Client: The target is bacterial peptide methionine sulfoxide reductase MsrA: MAGISCSTSHAAPSGFPAPPAEQPAGVEAVNEEGEAVAVLAGGCFWCTEAVFERLAGVKTVVSGYAGGTAEDADYKKVSGGLTEHAEAIKIVYDPAQTRFLDLLEVFFAVAHNPTHVNRQGNDHGPQYRSAVFYANDAQKAAAEAYIQEIDASGVYPDPVATKMEPLNRFYEAEPYHQDYAANNPDNPYVRGVGQPKVDKLEKSFPERLKK

The starting minibinder is: MKTKEELIDEIVKLTEKNMGETEEIEKFIAKLKKRISKYDEEELRDYLEMLKRVFDFYNIQVKGEPLENQ

Consultant: All structures and binding effects discussed here are predicted, not measured.

Client: The first trial is N18M. Would the binder hold the target more firmly?

Consultant: No, far less firmly, by prediction. In the binder's first helix, Asn18 makes a backbone hydrogen bond to target Lys76, while the variant has no reliable placement. Methionine has the same backbone atoms, so that bond does not readily explain the drop. The starting design remains the incumbent.

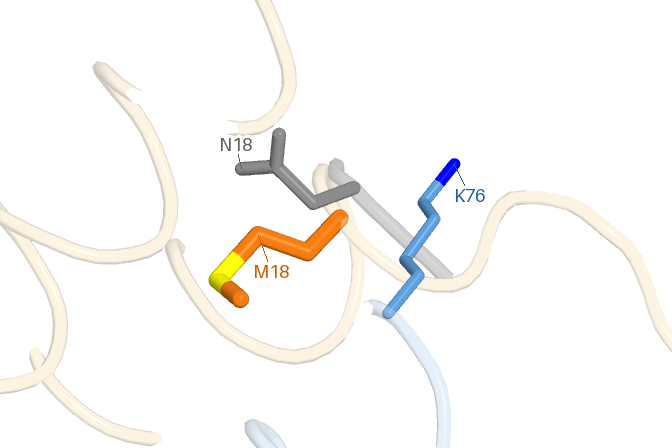
N18M is overlaid on the earlier pose near target Lys76, with the old side chain gray, the new one orange and the target blue. These views use one predicted model apiece and draw its polar contacts as dashes; only those that persist from model to model count as bonds in the text.

Client: Does M19V improve affinity?

Consultant: Yes, predicted affinity improves. Met19, in the binder's first helix, rests against target Lys76 and Lys77. Valine keeps Lys76 and trades Lys77 for target Leu82, whose nonpolar surface may suit a compact, branched side chain. This variant becomes the incumbent.

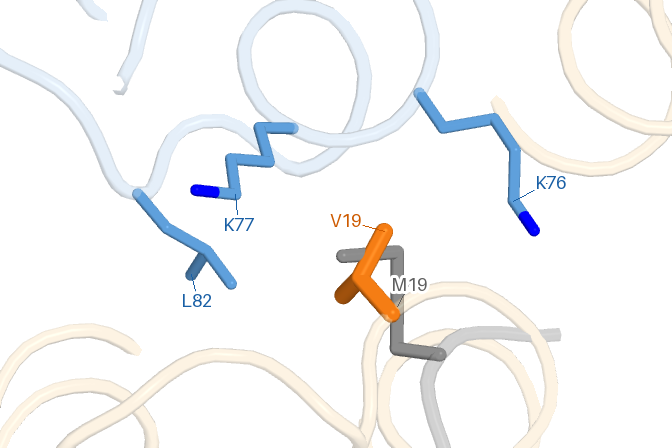
M19V is shown with target Lys76, Lys77 and Leu82.

Client: Would E43K make binding weaker than the incumbent's, or stronger?

Consultant: Much weaker, the prediction says. Glu43, in the binder's third helix, lies against target His124, and with lysine no convincing complex emerges. Reversing the charge may be unfavorable beside this target loop.

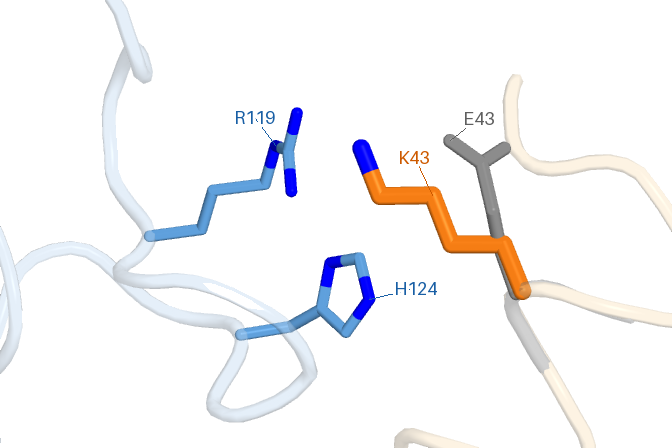
E43K is overlaid on the earlier pose beside target Arg119 and His124.

Client: Relative to the incumbent, is R35Q tighter or looser?

Consultant: Far looser, as modelled. Arg35, in the binder's second helix, hydrogen bonds to the backbone of target Gly81 and leans on target Pro126. The variant finds no dependable position. Glutamine can also donate hydrogen bonds, but it is shorter and uncharged, so it may not reach.

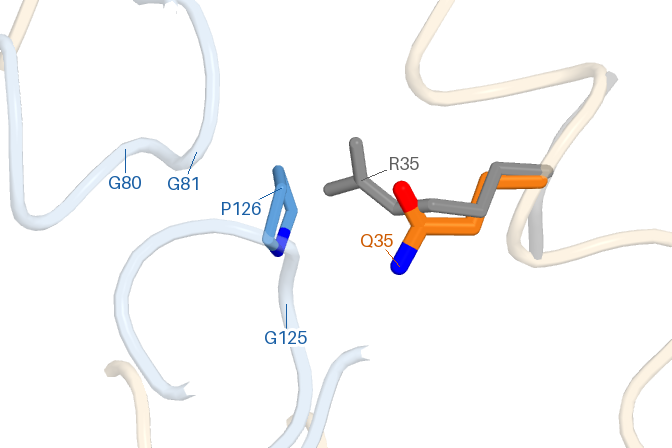
R35Q is overlaid on the earlier pose with target Gly80, Gly81, Gly125 and Pro126.

Client: Any binding benefit from F28Y+L51M?

Consultant: None, it's a large predicted liability. Binder Phe28, in the second helix, sits against target Leu82, while binder Leu51, in the third, grazes target Ser79. The variant's placement is uncertain. An added hydroxyl or a more flexible side chain could disturb the fit, but neither mutation is isolated.

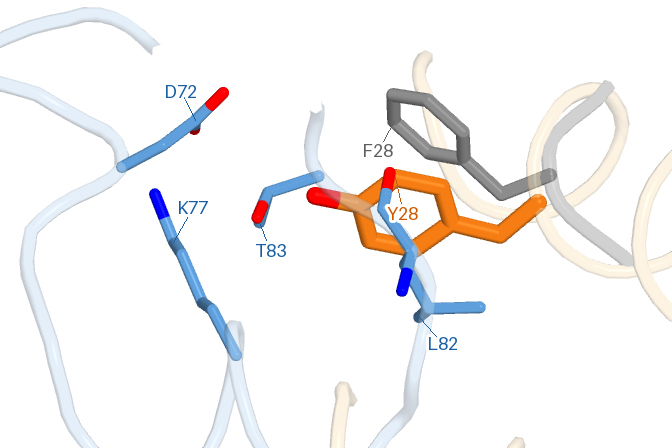
F28Y is overlaid on the earlier pose among target Asp72, Lys77, Leu82 and Thr83.

Client: With E21W, would the binder hold on more firmly?

Consultant: No, the computed hold is far less firm. Glu21, in a binder loop, has no lasting contact with the target, yet tryptophan there leaves the binding arrangement unresolved. The contacts don't explain this result.

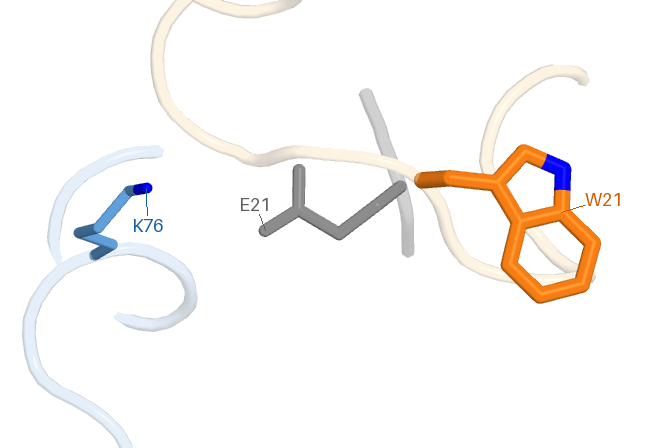
E21W is overlaid on the earlier pose near target Lys76.

Client: Can you tell me whether F28K+F55Y improves affinity?

Consultant: Yes, modelled affinity improves, and both mutations carry forward. Binder Lys28 still meets target Leu82 and adds a salt bridge to target Asp72, as lysine's hydrocarbon stem and charged tip allow. In the binder's third helix, Phe55 brushes target Lys76, Ser79 and Gly80, whereas Tyr55 makes no persistent contact.

Elsewhere, binder Leu32 gains contact with target Leu82, binder Asn18 loses its hydrogen bond to target Lys76, and binder Gln61 leaves target Tyr176. The salt bridge is a plausible contributor, but the credit belongs to the pair.

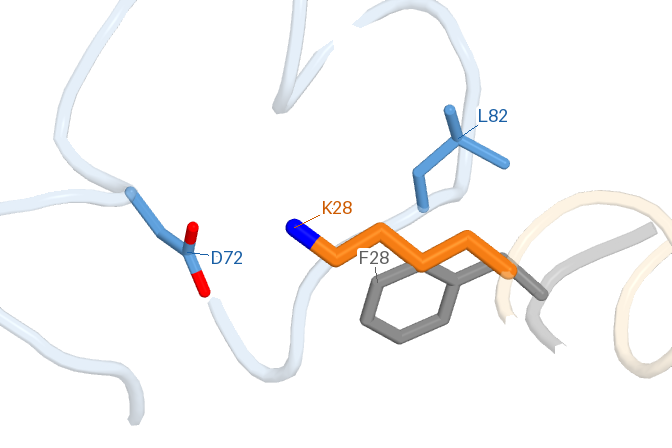
F28K is shown with target Asp72 and Leu82.

Client: Would the T15H variant bind more weakly or more strongly?

Consultant: Much more weakly, by prediction. Thr15, in the binder's first helix, nestles against target Gly80 and Leu82. Histidine keeps neither contact, and the binder shifts, separating its Val19 from target Leu82 and its Val54 from target Tyr75. The ring is probably too bulky for this spot.

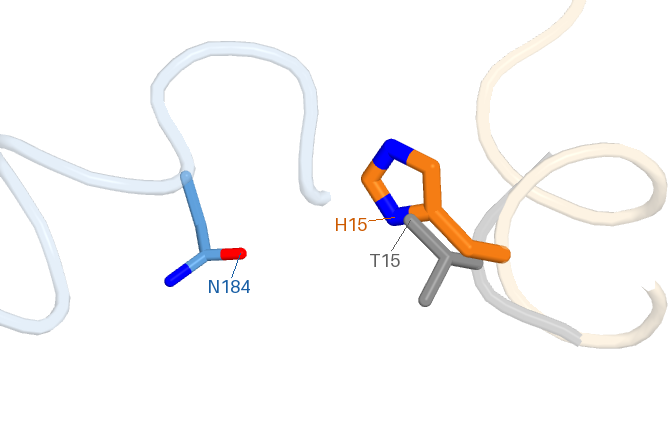
T15H is shown near target Asn184, with the old binder overlaid on the new pose.

Client: Is K28Y+R53K a tighter or looser binder than the incumbent?

Consultant: Far looser, as computed, with no trustworthy pose. The pair replaces two salt-bridging binder residues: Lys28, paired with target Asp72, and third-helix Arg53, paired with target Asp123 and touching target Tyr189. Tyrosine lacks the charge, and lysine lacks arginine's broad, flat tip, so either could contribute.

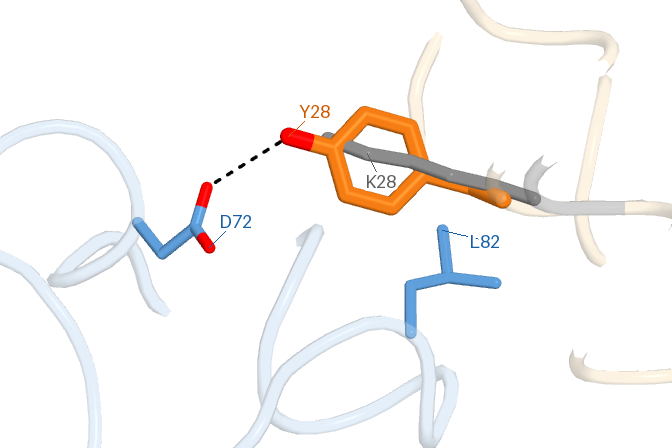
K28Y is shown with target Asp72 and Leu82.

Client: Any benefit from L32T+D46S?

Consultant: None, it's a predicted liability. In the binder's second helix, Leu32 presses on target Leu82, while the smaller Thr32 only skims that residue and target Gly81. In the third helix, binder Ser46 keeps Asp46's contact with target Asn122 and adds a hydrogen bond to it. Binder Met50 gains target His124, but binder Arg35 loses both target Gly81 and Pro126. The losses may outweigh the gains.

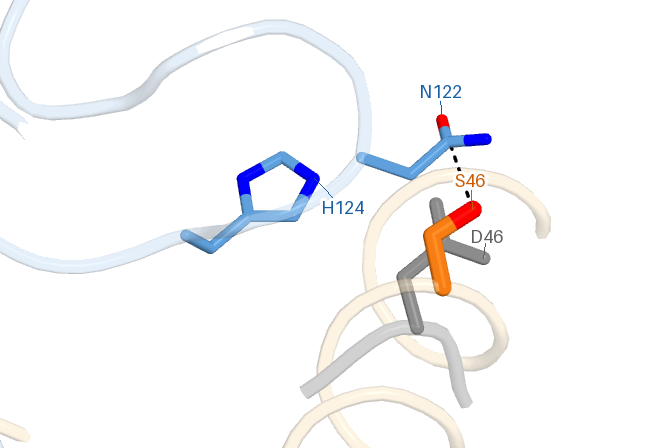
D46S is shown with target Asn122 and His124.

Client: Would D46I+V54Y give a firmer hold?

Consultant: No, a far less firm one is predicted. Both third-helix positions keep their target partners: Asn122 for binder residue 46, and Tyr75 and Ser79 for binder residue 54. Binder Met50 gains target His124, but binder Glu43 loses it, and binder Arg53 leaves target Tyr189. The larger tyrosine might nudge the helix, though these contacts hardly explain so large a drop.

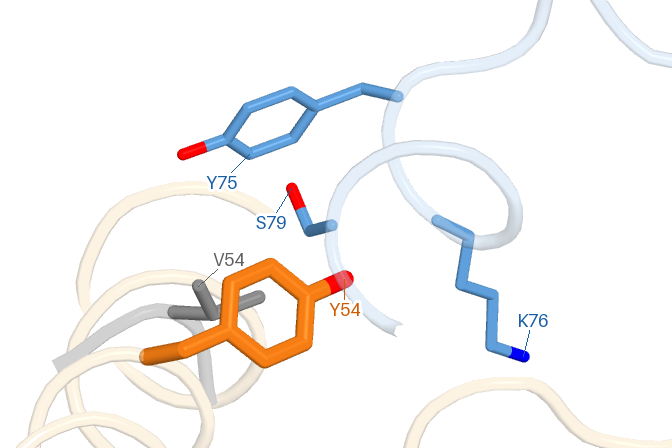
V54Y is shown with target Tyr75, Lys76 and Ser79.

Client: Does V62A improve affinity?

Consultant: No, predicted affinity is about steady, so the incumbent stays. Val62, in the binder's third helix, touches target Tyr176. The shorter alanine gives that up, while binder Asp46 gains contact with target His124. The valine contact seems either dispensable or compensated.

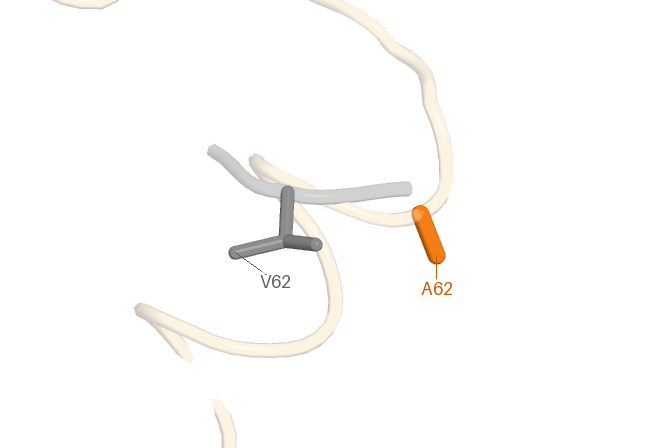
V62A is shown with the old binder overlaid on the new pose and no target residue near enough to draw.

Client: Would binding be weaker or stronger with K28V+Y58W?

Consultant: Much weaker, as modelled, and the variant cannot be placed reliably. Valine cannot reproduce the salt bridge from binder Lys28 to target Asp72. Binder Tyr58, in the third helix, lies along target Lys76, where tryptophan may be too large. This trial cannot separate the two effects.

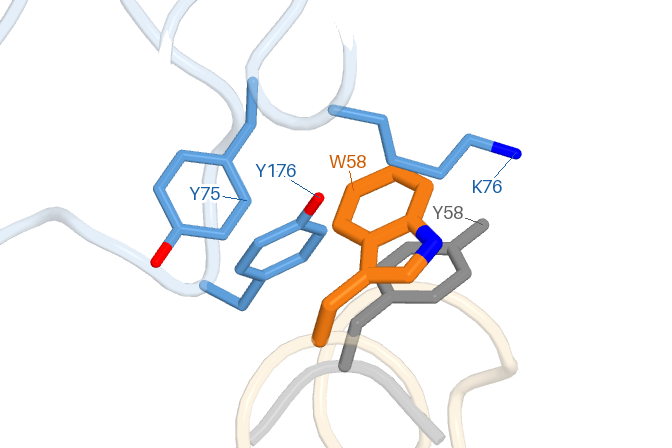
Y58W is overlaid on the earlier pose with target Tyr75, Lys76 and Tyr176.

Client: Against the incumbent, is F57V+Y58F tighter or looser?

Consultant: Far looser, by prediction. Phe57, in the binder's third helix, sits among the rings of target Trp46, Tyr75, Tyr176, His177 and Tyr180, and binder Tyr58 meets target Lys76. Neither replacement keeps a stable contact, and the binder moves. Valine probably cannot fill that aromatic pocket, although losing the neighboring hydroxyl may also matter.

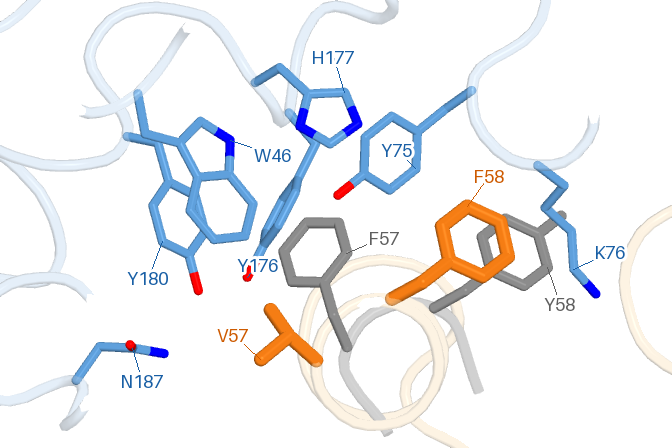
F57V+Y58F is shown with target Trp46, Tyr75, Lys76, Tyr176, His177, Tyr180 and Asn187.

Client: Any binding benefit from L32R+Y39W?

Consultant: None, the computed penalty is large. Binder Leu32 touches target Leu82, and Tyr39, in a binder loop, touches target His124. The variant has no credible docked position. A charge at a nonpolar contact, a bulkier ring in the loop, or both could be responsible.

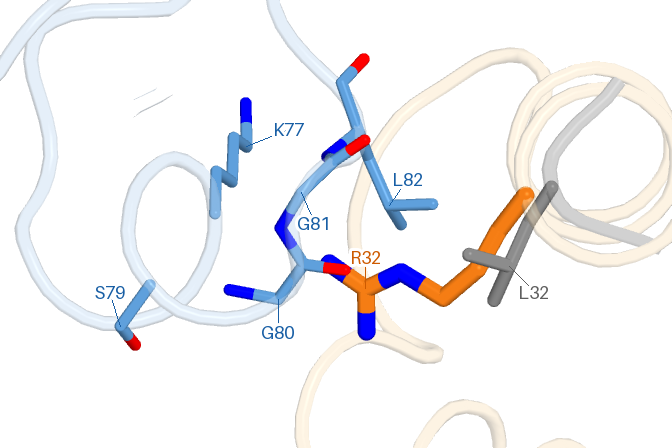
L32R is overlaid on the earlier pose with target Lys77, Ser79, Gly80, Gly81 and Leu82.

Client: With E16R+N18M, would the binder hold the target more firmly?

Consultant: Yes, more firmly, as predicted, and this becomes the incumbent. In the binder's first helix, neither Glu16 nor Arg16 contacts the target consistently. Binder Asn18 by now only grazes target Lys76, and Met18 extends that light touch to target Ser79 and Gly80. Binder Asp46 gains packing and a hydrogen bond with target His124, which binder Tyr39 leaves. Binder Lys31 loses a salt bridge to target Glu84, and one close pairing of like charges, binder Glu23 with target Glu71, gives way to another, binder Glu24 with target Asp72.

These mixed changes don't clearly explain the gain. N18M alone fares badly in the starting design, so its effect appears to depend on E16R or on the mutations already carried forward.

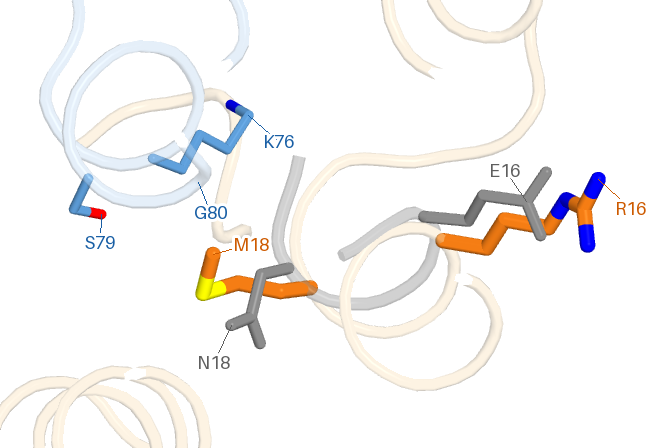
E16R+N18M is shown with target Lys76, Ser79 and Gly80.

Client: Which design is best overall?

Consultant: The one carrying E16R+N18M+M19V+F28K+F55Y. It is predicted to bind far better than the start, with a confidently modelled interface.

Its sequence is: MKTKEELIDEIVKLTRKMVGETEEIEKKIAKLKKRISKYDEEELRDYLEMLKRVYDFYNIQVKGEPLENQ

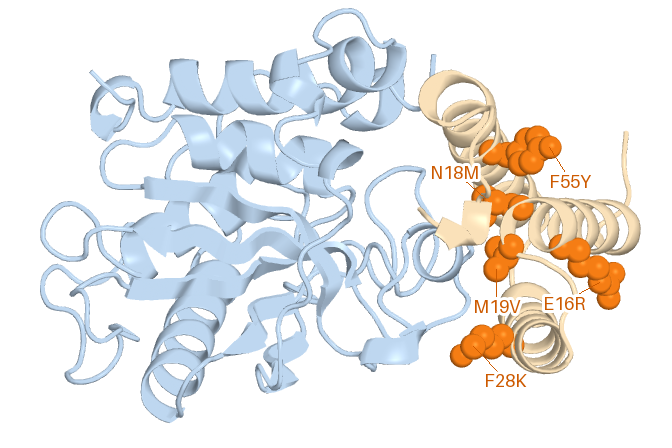
The whole final complex shows the target in pale blue and the binder in pale orange, with side chains that differ from the start as orange spheres.

Client: What does this target want from a binder?

Consultant: Along the binder's third helix, the predictions favor an aromatic Phe57 in the pocket around target Trp46, Tyr58 against target Tyr75 and Lys76, and a positive Arg53 paired with target Asp123. The evidence for each comes from contacts and paired mutations. Acidic binder residues Glu43 and Asp46 meet target His124, while binder Met50 covers target Asp123 and Tyr128.

Around target Leu82, they favor compact or nonpolar binder side chains: Thr15, Val19 and Leu32. Two long, positive binder residues flank that patch, with Lys28 reaching target Asp72 and Arg35 reaching the backbone of target Gly81.

On the binder, single mutations argue against histidine at 15, tryptophan at 21, glutamine at 35 and charge reversal at 43. Less directly, paired ones argue against shrinking 57, enlarging 54 or 58, or making 32 polar. Position 62 tolerates alanine, and methionine at 18 is favored only in combination, so a mutation is best judged in the design that will carry it.